Editing an antibody against a polymer-forming cytoskeletal protein

The target was a polymer-forming cytoskeletal protein from Alphaproteobacteria: MATSETGKKLVVGKDICLSGEITACDTLVVEGQVEASLQGSRVFEVAECGDFKGNVEIEIAEIRGRFEGELVANSRLIIRRSGIATGNIRYRELEIEQGGRISGSVEVLPETGEGSPKESTEGT

The starting antibody Fv, numbered sequentially along its heavy (H:) and light (L:) chains, was: VH: EVQLLESGGGLEQPGGSLRLSCVVSGFTISDYNLNWVRQAPGKGLEWVAIIWGLSGVTYHADSVKGRFTISRDDSKNTLFLQMNNLRAEDTAVYYCTTNFLGRGGKKPDFWGQGTLVTVSS VL: DIVMTQSPLSLPVSPGEPASISCRSTQSLLAIGLNFLDWYLQKPGQSPQLLIYLASNRYSGVPDRFSGSGSGTYFTLKISRVEAEDFGVYYCVQTLHNLLTFGQGTKLEIK

Folding the sequences together gives this model.
Amino acid sequence: MATSETGKKLVVGKDICLSGEITACDTLVVEGQVEASLQGSRVFEVAECGDFKGNVEIEIAEIRGRFEGELVANSRLIIRRSGIATGNIRYRELEIEQGGRISGSVEVLPETGEGSPKESTEGT
Amino acid sequence: EVQLLESGGGLEQPGGSLRLSCVVSGFTISDYNLNWVRQAPGKGLEWVAIIWGLSGVTYHADSVKGRFTISRDDSKNTLFLQMNNLRAEDTAVYYCTTNFLGRGGKKPDFWGQGTLVTVSS
Amino acid sequence: DIVMTQSPLSLPVSPGEPASISCRSTQSLLAIGLNFLDWYLQKPGQSPQLLIYLASNRYSGVPDRFSGSGSGTYFTLKISRVEAEDFGVYYCVQTLHNLLTFGQGTKLEIK
Repeated sequence: MATSETGKKLVVGKDICLSGEITACDTLVVEGQVEASLQGSRVFEVAECGDFKGNVEIEIAEIRGRFEGELVANSRLIIRRSGIATGNIRYRELEIEQGGRISGSVEVLPETGEGSPKESTEGT
Repeated sequence: EVQLLESGGGLEQPGGSLRLSCVVSGFTISDYNLNWVRQAPGKGLEWVAIIWGLSGVTYHADSVKGRFTISRDDSKNTLFLQMNNLRAEDTAVYYCTTNFLGRGGKKPDFWGQGTLVTVSS
Repeated sequence: DIVMTQSPLSLPVSPGEPASISCRSTQSLLAIGLNFLDWYLQKPGQSPQLLIYLASNRYSGVPDRFSGSGSGTYFTLKISRVEAEDFGVYYCVQTLHNLLTFGQGTKLEIK
């Protein structure tokens, strides 16, 4: 018998507006308008008609619609053809399709063994 | 060079408490999600808890929820597992390890050596 | 929680032969076109090591004889020609939900 009660997925449907803080969510799918903080999630998806503003900490993000704010993708940020990500964007891997856009402060997260980017100054 | 060094294991009675430590060198622990995974003697792997690097959000397996607490001290670059109300079924080698999500091959796959916790009367 | 079921639990194989291990989940692991399923090998007396991530991608340094496939609820790890260093216990783990769950393990052992 399969357990059907696992995984916490939230879908914000088209034309729905939601604001607030989202915790304990494994997957967030945005088809409507969301202004929120999302922490400690595995998957973040902004659908083509979706619009998200706020702060996101996730493992993998896929942006087909609009994102604005702060985003940390601990594994991968995927920006599809129609996707626009703006703001303070940090990721370890970036996959961007032709037509996708990313702008603002864009940084690659440190890899193990590197820590913060190494300073090239010899005074330290 | 990356090292994850577990300590704090030992023999304890049912109902007792232990605190495990995992001292990390070679990366900043708040840059990664970190986990505790355990393995009872002769048995398979069982995930215990995760702490998210940036936010510090935590999740615990149902088998330990309410009894175990994952935490960290960023100033000491150290991960902890506070284990209360121990049971015989908590007997296992406890590993600290980096997160399990697919990483595109650049994230390291690091595990500590493990520390043994034995719960028996 | 998502239950992960491996088959077989024990797989005797002679070196040089192929091996195939399956892993089934109670819920789909497919999201955003990716399958959130990893494979690990634990050799005797060692900590686990990552072999395959996101169902089909070999981790750095993993030999080409290892391959992963599958989608949704059913996944397979294949070894085209088992080598002496491949013996040990293989685990699948779902990584879609924060409450991570491993399969029971498949012990690959000398026939």

All structures were predicted, and every binding outcome was computed from them rather than measured.

The first mutant carried L:I32T in CDR-L1. All told, it was predicted to bind far more weakly than the starting design. L:Ile32 had rested against the target's Val43, Glu45, Ile60 and Glu62. Threonine is smaller and more polar, so it probably covered the valine and isoleucine less well, although the mutant could not be placed reliably on the target.

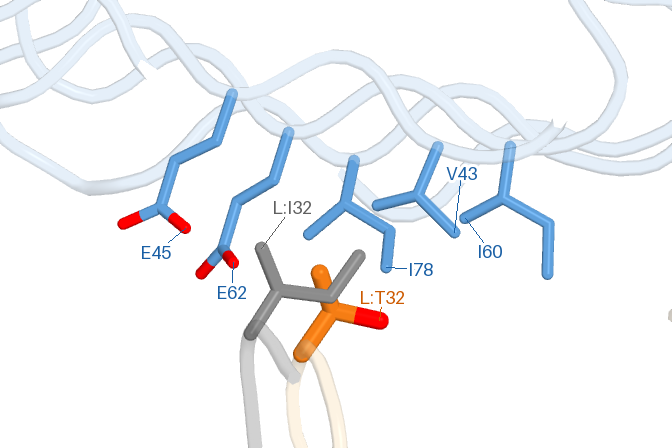
L:I32T, with the old side chain in gray, the new one in orange, and target residues including Val43 and Ile60 in blue. Only one of the repeated predictions is pictured each time, with dashes for its possible hydrogen bonds; the text counts only contacts that most of the models share.

The binder bearing L:I32R was predicted to stick far worse than the starting design. Arginine could in principle pair with the target's nearby glutamates, but no dependable binding arrangement emerged. Losing isoleucine's nonpolar fit was again a plausible cause.

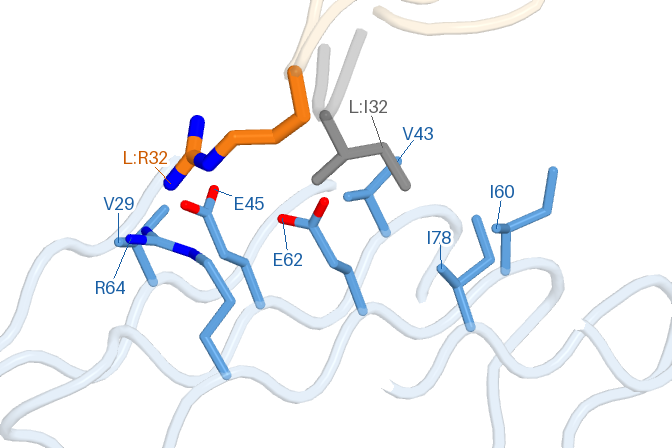
L:I32R, laid onto the earlier design's pose, beside target Val43, Glu45, Ile60 and Glu62.

Next came L:L100F in CDR-L3. Of the two, the starting design and this mutant, the better predicted binder was by far the starting design. L:Leu100 had only grazed target Arg42, and the mutant's placement was uncertain, so the contacts did not explain the loss.

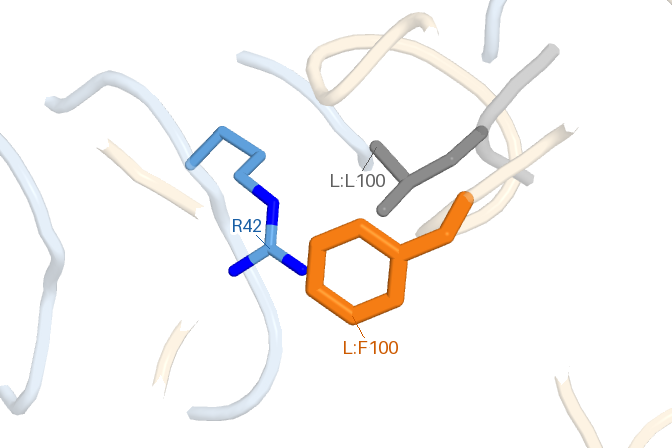
L:L100F beside target Arg42.

When L:L54F was introduced in CDR-L2, the modelled complex was far weaker. L:Leu54 had made only glancing contact with target Arg76, and the phenylalanine mutant had no convincing fit. The larger ring may have crowded neighboring loops, though no contact showed this.

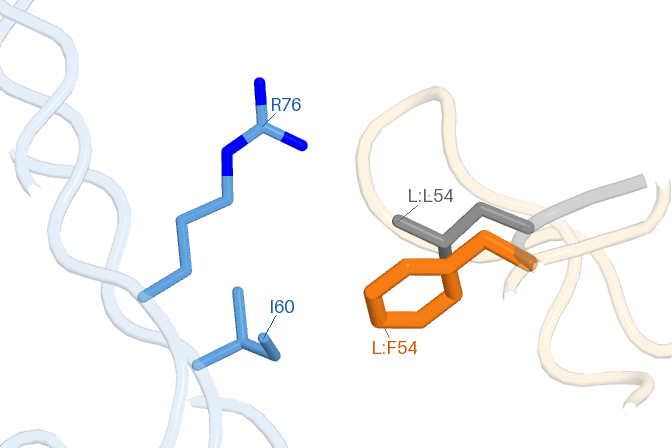
L:L54F near target Ile60 and Arg76.

Overall, the L:L96N mutant was predicted to bind far more weakly than the starting design. L:Leu96, in CDR-L3, had brushed the target's Asp26, Thr27, Arg42 and Val43. With asparagine there was no trustworthy pose to inspect, but the nonpolar leucine may have helped to shape its loop.

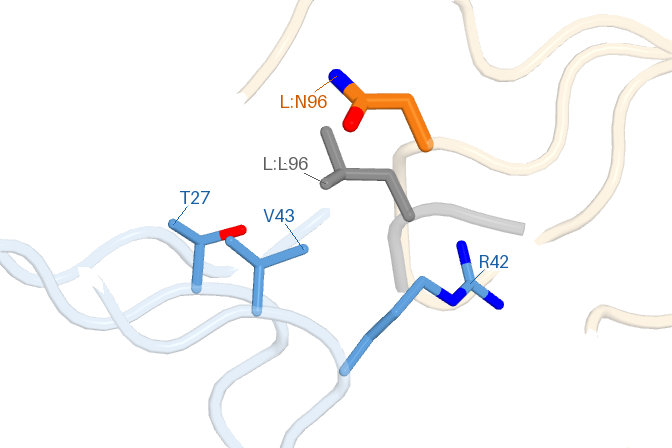
L:L96N near target Thr27, Arg42 and Val43.

The binder bearing both H:K107E and L:Q27S was predicted to hold the target far worse than the starting design. H:Lys107 in CDR-H3 had made no consistent contact, whereas glutamate put a negative charge near target Glu59. In CDR-L1, L:Gln27 had touched and hydrogen-bonded to target Thr6, while serine bonded to the backbone of Glu5 instead. Elsewhere, H:Phe27 lost its contact with target Thr112, and L:Asn98 lost hydrogen bonds to target Asp26 and Gly40. Repulsion was a likely contributor, but neither edit was tested alone.

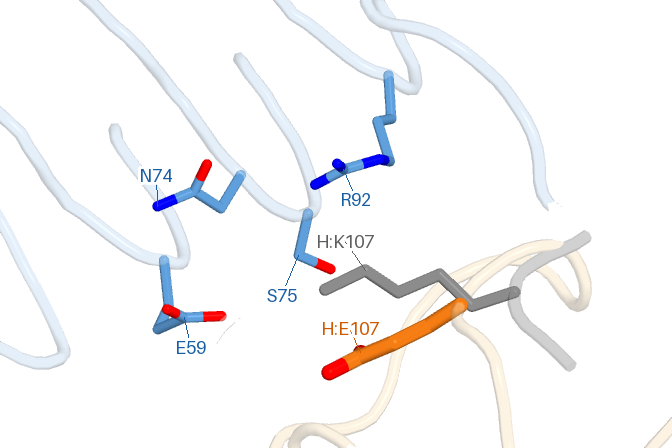
H:K107E near target Glu59, Asn74, Ser75 and Arg92.

Another mutant combined L:N98E and L:L100W. Between it and the starting design, the prediction strongly favored the starting design. L:Asn98 had hydrogen-bonded to the target's Asp26, Arg42 and Gly40 backbone. Glutamate might have repelled Asp26, and tryptophan added bulk where phenylalanine had already fared badly. The pose was unreliable, and the two effects could not be separated.

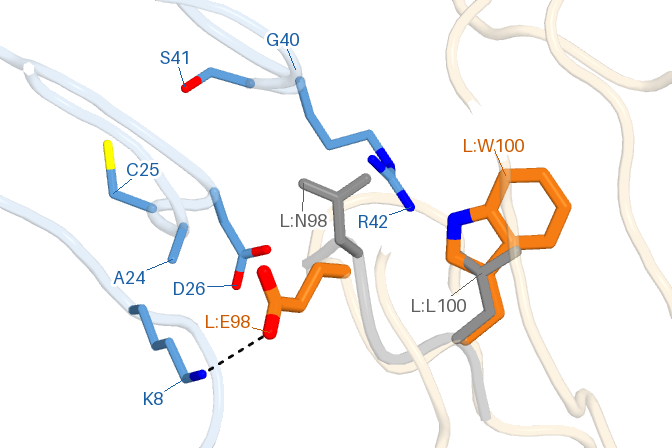
L:N98E and L:L100W near target Asp26, Gly40 and Arg42.

With L:N98R alone, the computed complex was far weaker than the starting one, and its geometry was again uncertain. A long, positive side chain probably could not reproduce the hydrogen bonds that a small neutral amide had made between the target's acidic Asp26 and basic Arg42.

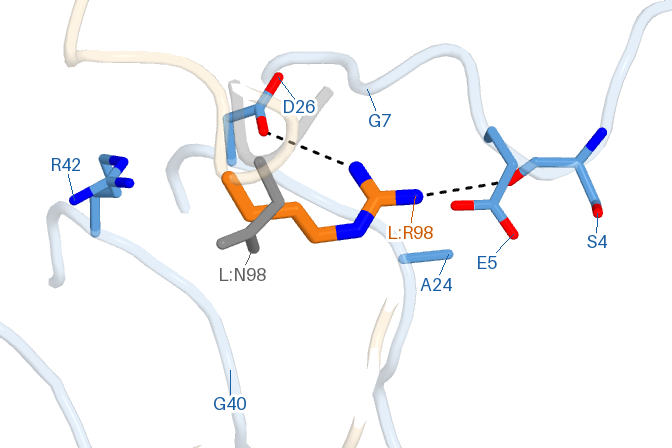
L:N98R near target Asp26, Gly40 and Arg42.

All told, the neighboring edit L:H97Q gave stronger predicted binding than the starting design. L:His97 had lain against target Gly7 and Asp26 and hydrogen-bonded to the latter. Glutamine kept the packing without that bond, and L:Asn98 also lost its bond to target Arg42, so the contacts did not account for the gain. This mutant became the best design so far.

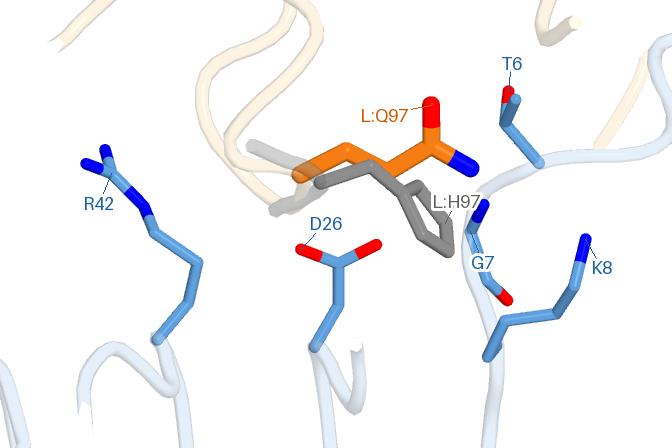
L:H97Q beside target Gly7, Asp26 and Arg42.

The binder with H:F100Y added in CDR-H3 was predicted to stick about as well as the best design so far. H:Phe100 had leaned on target Glu59, while tyrosine leaned on Arg92, and its hydroxyl found no hydrogen-bond partner on the target. The edit was not kept.

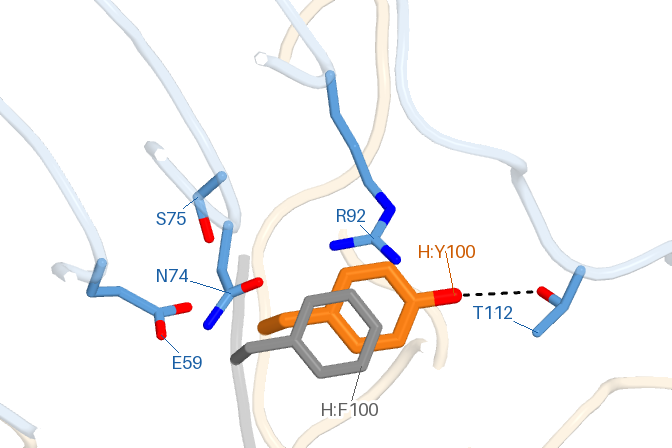
H:F100Y near target Glu59, Arg92 and Thr112.

The next mutant paired H:D31L in CDR-H1 with H:P108K in CDR-H3. Of the two, the best design so far and this mutant, the better predicted binder was the mutant. Like the aspartate before it, H:Leu31 touched target Pro110 and bonded through its backbone to Arg92. H:Pro108 had skimmed target Thr112, and lysine skimmed Glu111 instead. New contacts appeared elsewhere: H:Gly26 made a backbone-to-backbone hydrogen bond with target Gly113, and H:Phe100 met Glu111. The pair may have seated this stretch of the target better, though neither edit could be credited alone. Both were carried forward with L:H97Q.

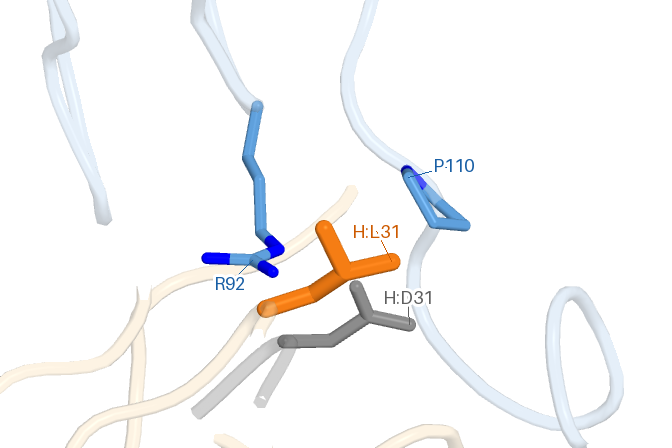
H:D31L beside target Arg92 and Pro110.

When H:F100Y was introduced on this new background, the modelled complex was tighter. H:Phe100 now lay against the target's Arg92, Glu111 and Thr112. Tyrosine kept those contacts and added hydrogen bonds to the backbone and side chain of Thr112. H:Arg103 also settled against target Glu111, and H:Lys108 formed a salt bridge with it. A previously neutral edit had thus helped, probably because the hydroxyl now had partners within reach. It joined the best design so far.

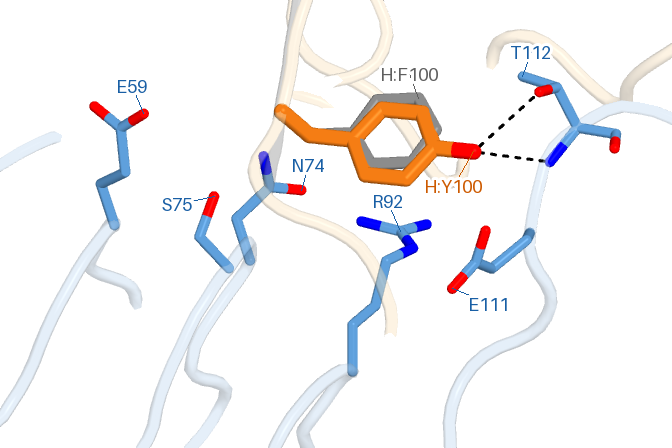
H:F100Y near target Arg92, Glu111 and Thr112.

On balance, the H:Y100L mutant was predicted to bind more weakly than the best design so far. Leucine still touched target Arg92 but gave up the packing on Glu111 and Thr112 and the hydrogen bonds to Thr112. A new contact between H:Tyr32 and target Glu111 apparently did not make up for the missing ring and hydroxyl, and tyrosine stayed.

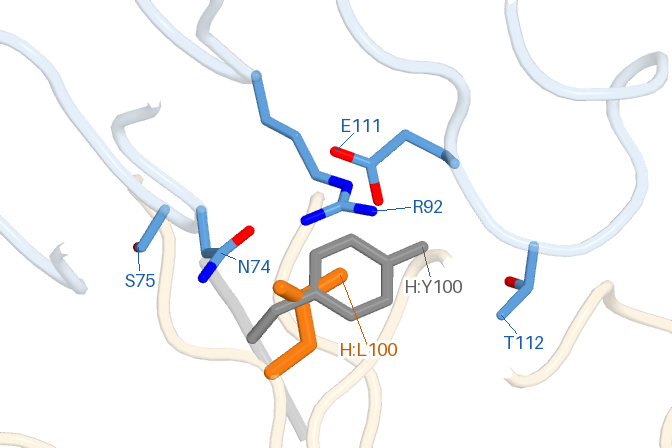
H:Y100L near target Arg92, Glu111 and Thr112.

The binder bearing H:K108D and L:N98D was expected to stick far worse than the best design so far. H:Asp108 replaced the salt bridge to target Glu111 with a pairing of like charges. L:Asp98 kept its backbone bond to target Asp26 and gained a salt bridge to Arg42, but it lost asparagine's other hydrogen bonds and set a negative charge beside Asp26. H:Tyr32 also lost its bond to the backbone of target Glu111. Repulsion at either site could have contributed, and neither edit was kept.

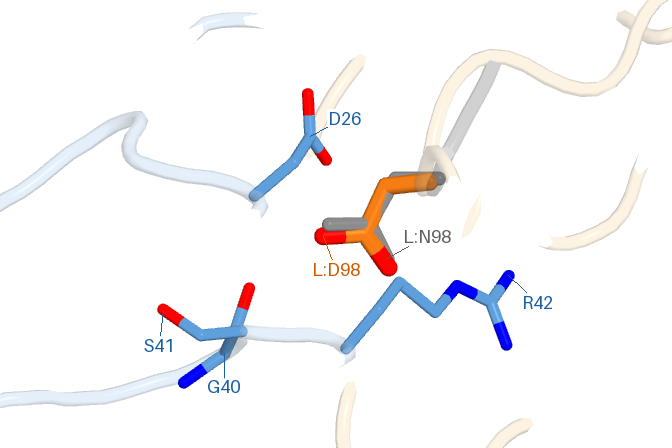
L:N98D beside target Asp26, Gly40, Ser41 and Arg42.

L:I32R was then tried on the best design so far. Of the two, the design without the edit was by far the better predicted binder. This time arginine formed salt bridges with target Glu45 and Glu62, but it lost isoleucine's contacts with Val43 and Ile60 and approached the like-charged Arg64. H:Tyr100 gained a hydrogen bond to target Glu111, while H:Tyr32 lost its bond to that residue's backbone and H:Tyr59 stopped packing against target Gly40. The salt bridges seemed a poor trade for the nonpolar fit, which agreed with the threonine result.

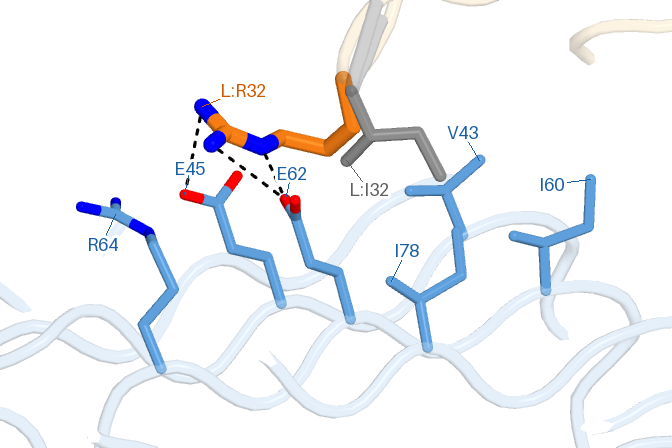
L:I32R among target Val43, Glu45, Ile60, Glu62 and Arg64.

The best design overall carried L:H97Q, H:D31L, H:P108K and H:F100Y, and was predicted to bind far better than the start, with a confidently modelled interface: VH: EVQLLESGGGLEQPGGSLRLSCVVSGFTISLYNLNWVRQAPGKGLEWVAIIWGLSGVTYHADSVKGRFTISRDDSKNTLFLQMNNLRAEDTAVYYCTTNYLGRGGKKKDFWGQGTLVTVSS VL: DIVMTQSPLSLPVSPGEPASISCRSTQSLLAIGLNFLDWYLQKPGQSPQLLIYLASNRYSGVPDRFSGSGSGTYFTLKISRVEAEDFGVYYCVQTLQNLLTFGQGTKLEIK

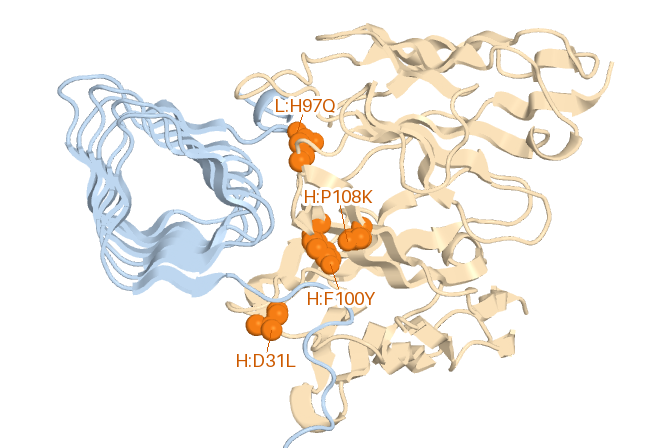
The final complex, with the target in pale blue, the binder in pale orange and the side chains that differ from the start as orange spheres.

The predictions favored a nonpolar side chain, L:Ile32, against target Val43 and Ile60, and neutral amides, L:Gln97 and L:Asn98, beside target Asp26. Along the target's Pro110 to Gly113 stretch, they favored an aromatic ring with a hydroxyl, H:Tyr100, once H:Leu31 and H:Lys108 were present, with the lysine's positive charge facing Glu111. H:Tyr32 also held that stretch, and H:Trp52, H:Ser55 and H:Tyr59 held the region around target Gly40 and Glu57, but no alternatives were tested at these positions.

The predictions disfavored threonine or arginine in place of L:Ile32, charged replacements for L:Asn98, aromatic rings in place of L:Leu54 or L:Leu100, and asparagine in place of L:Leu96, even though those leucines hardly met the target. They also went against new acidic side chains near the target's Asp26, Glu59 or Glu111, although that evidence came only from paired edits.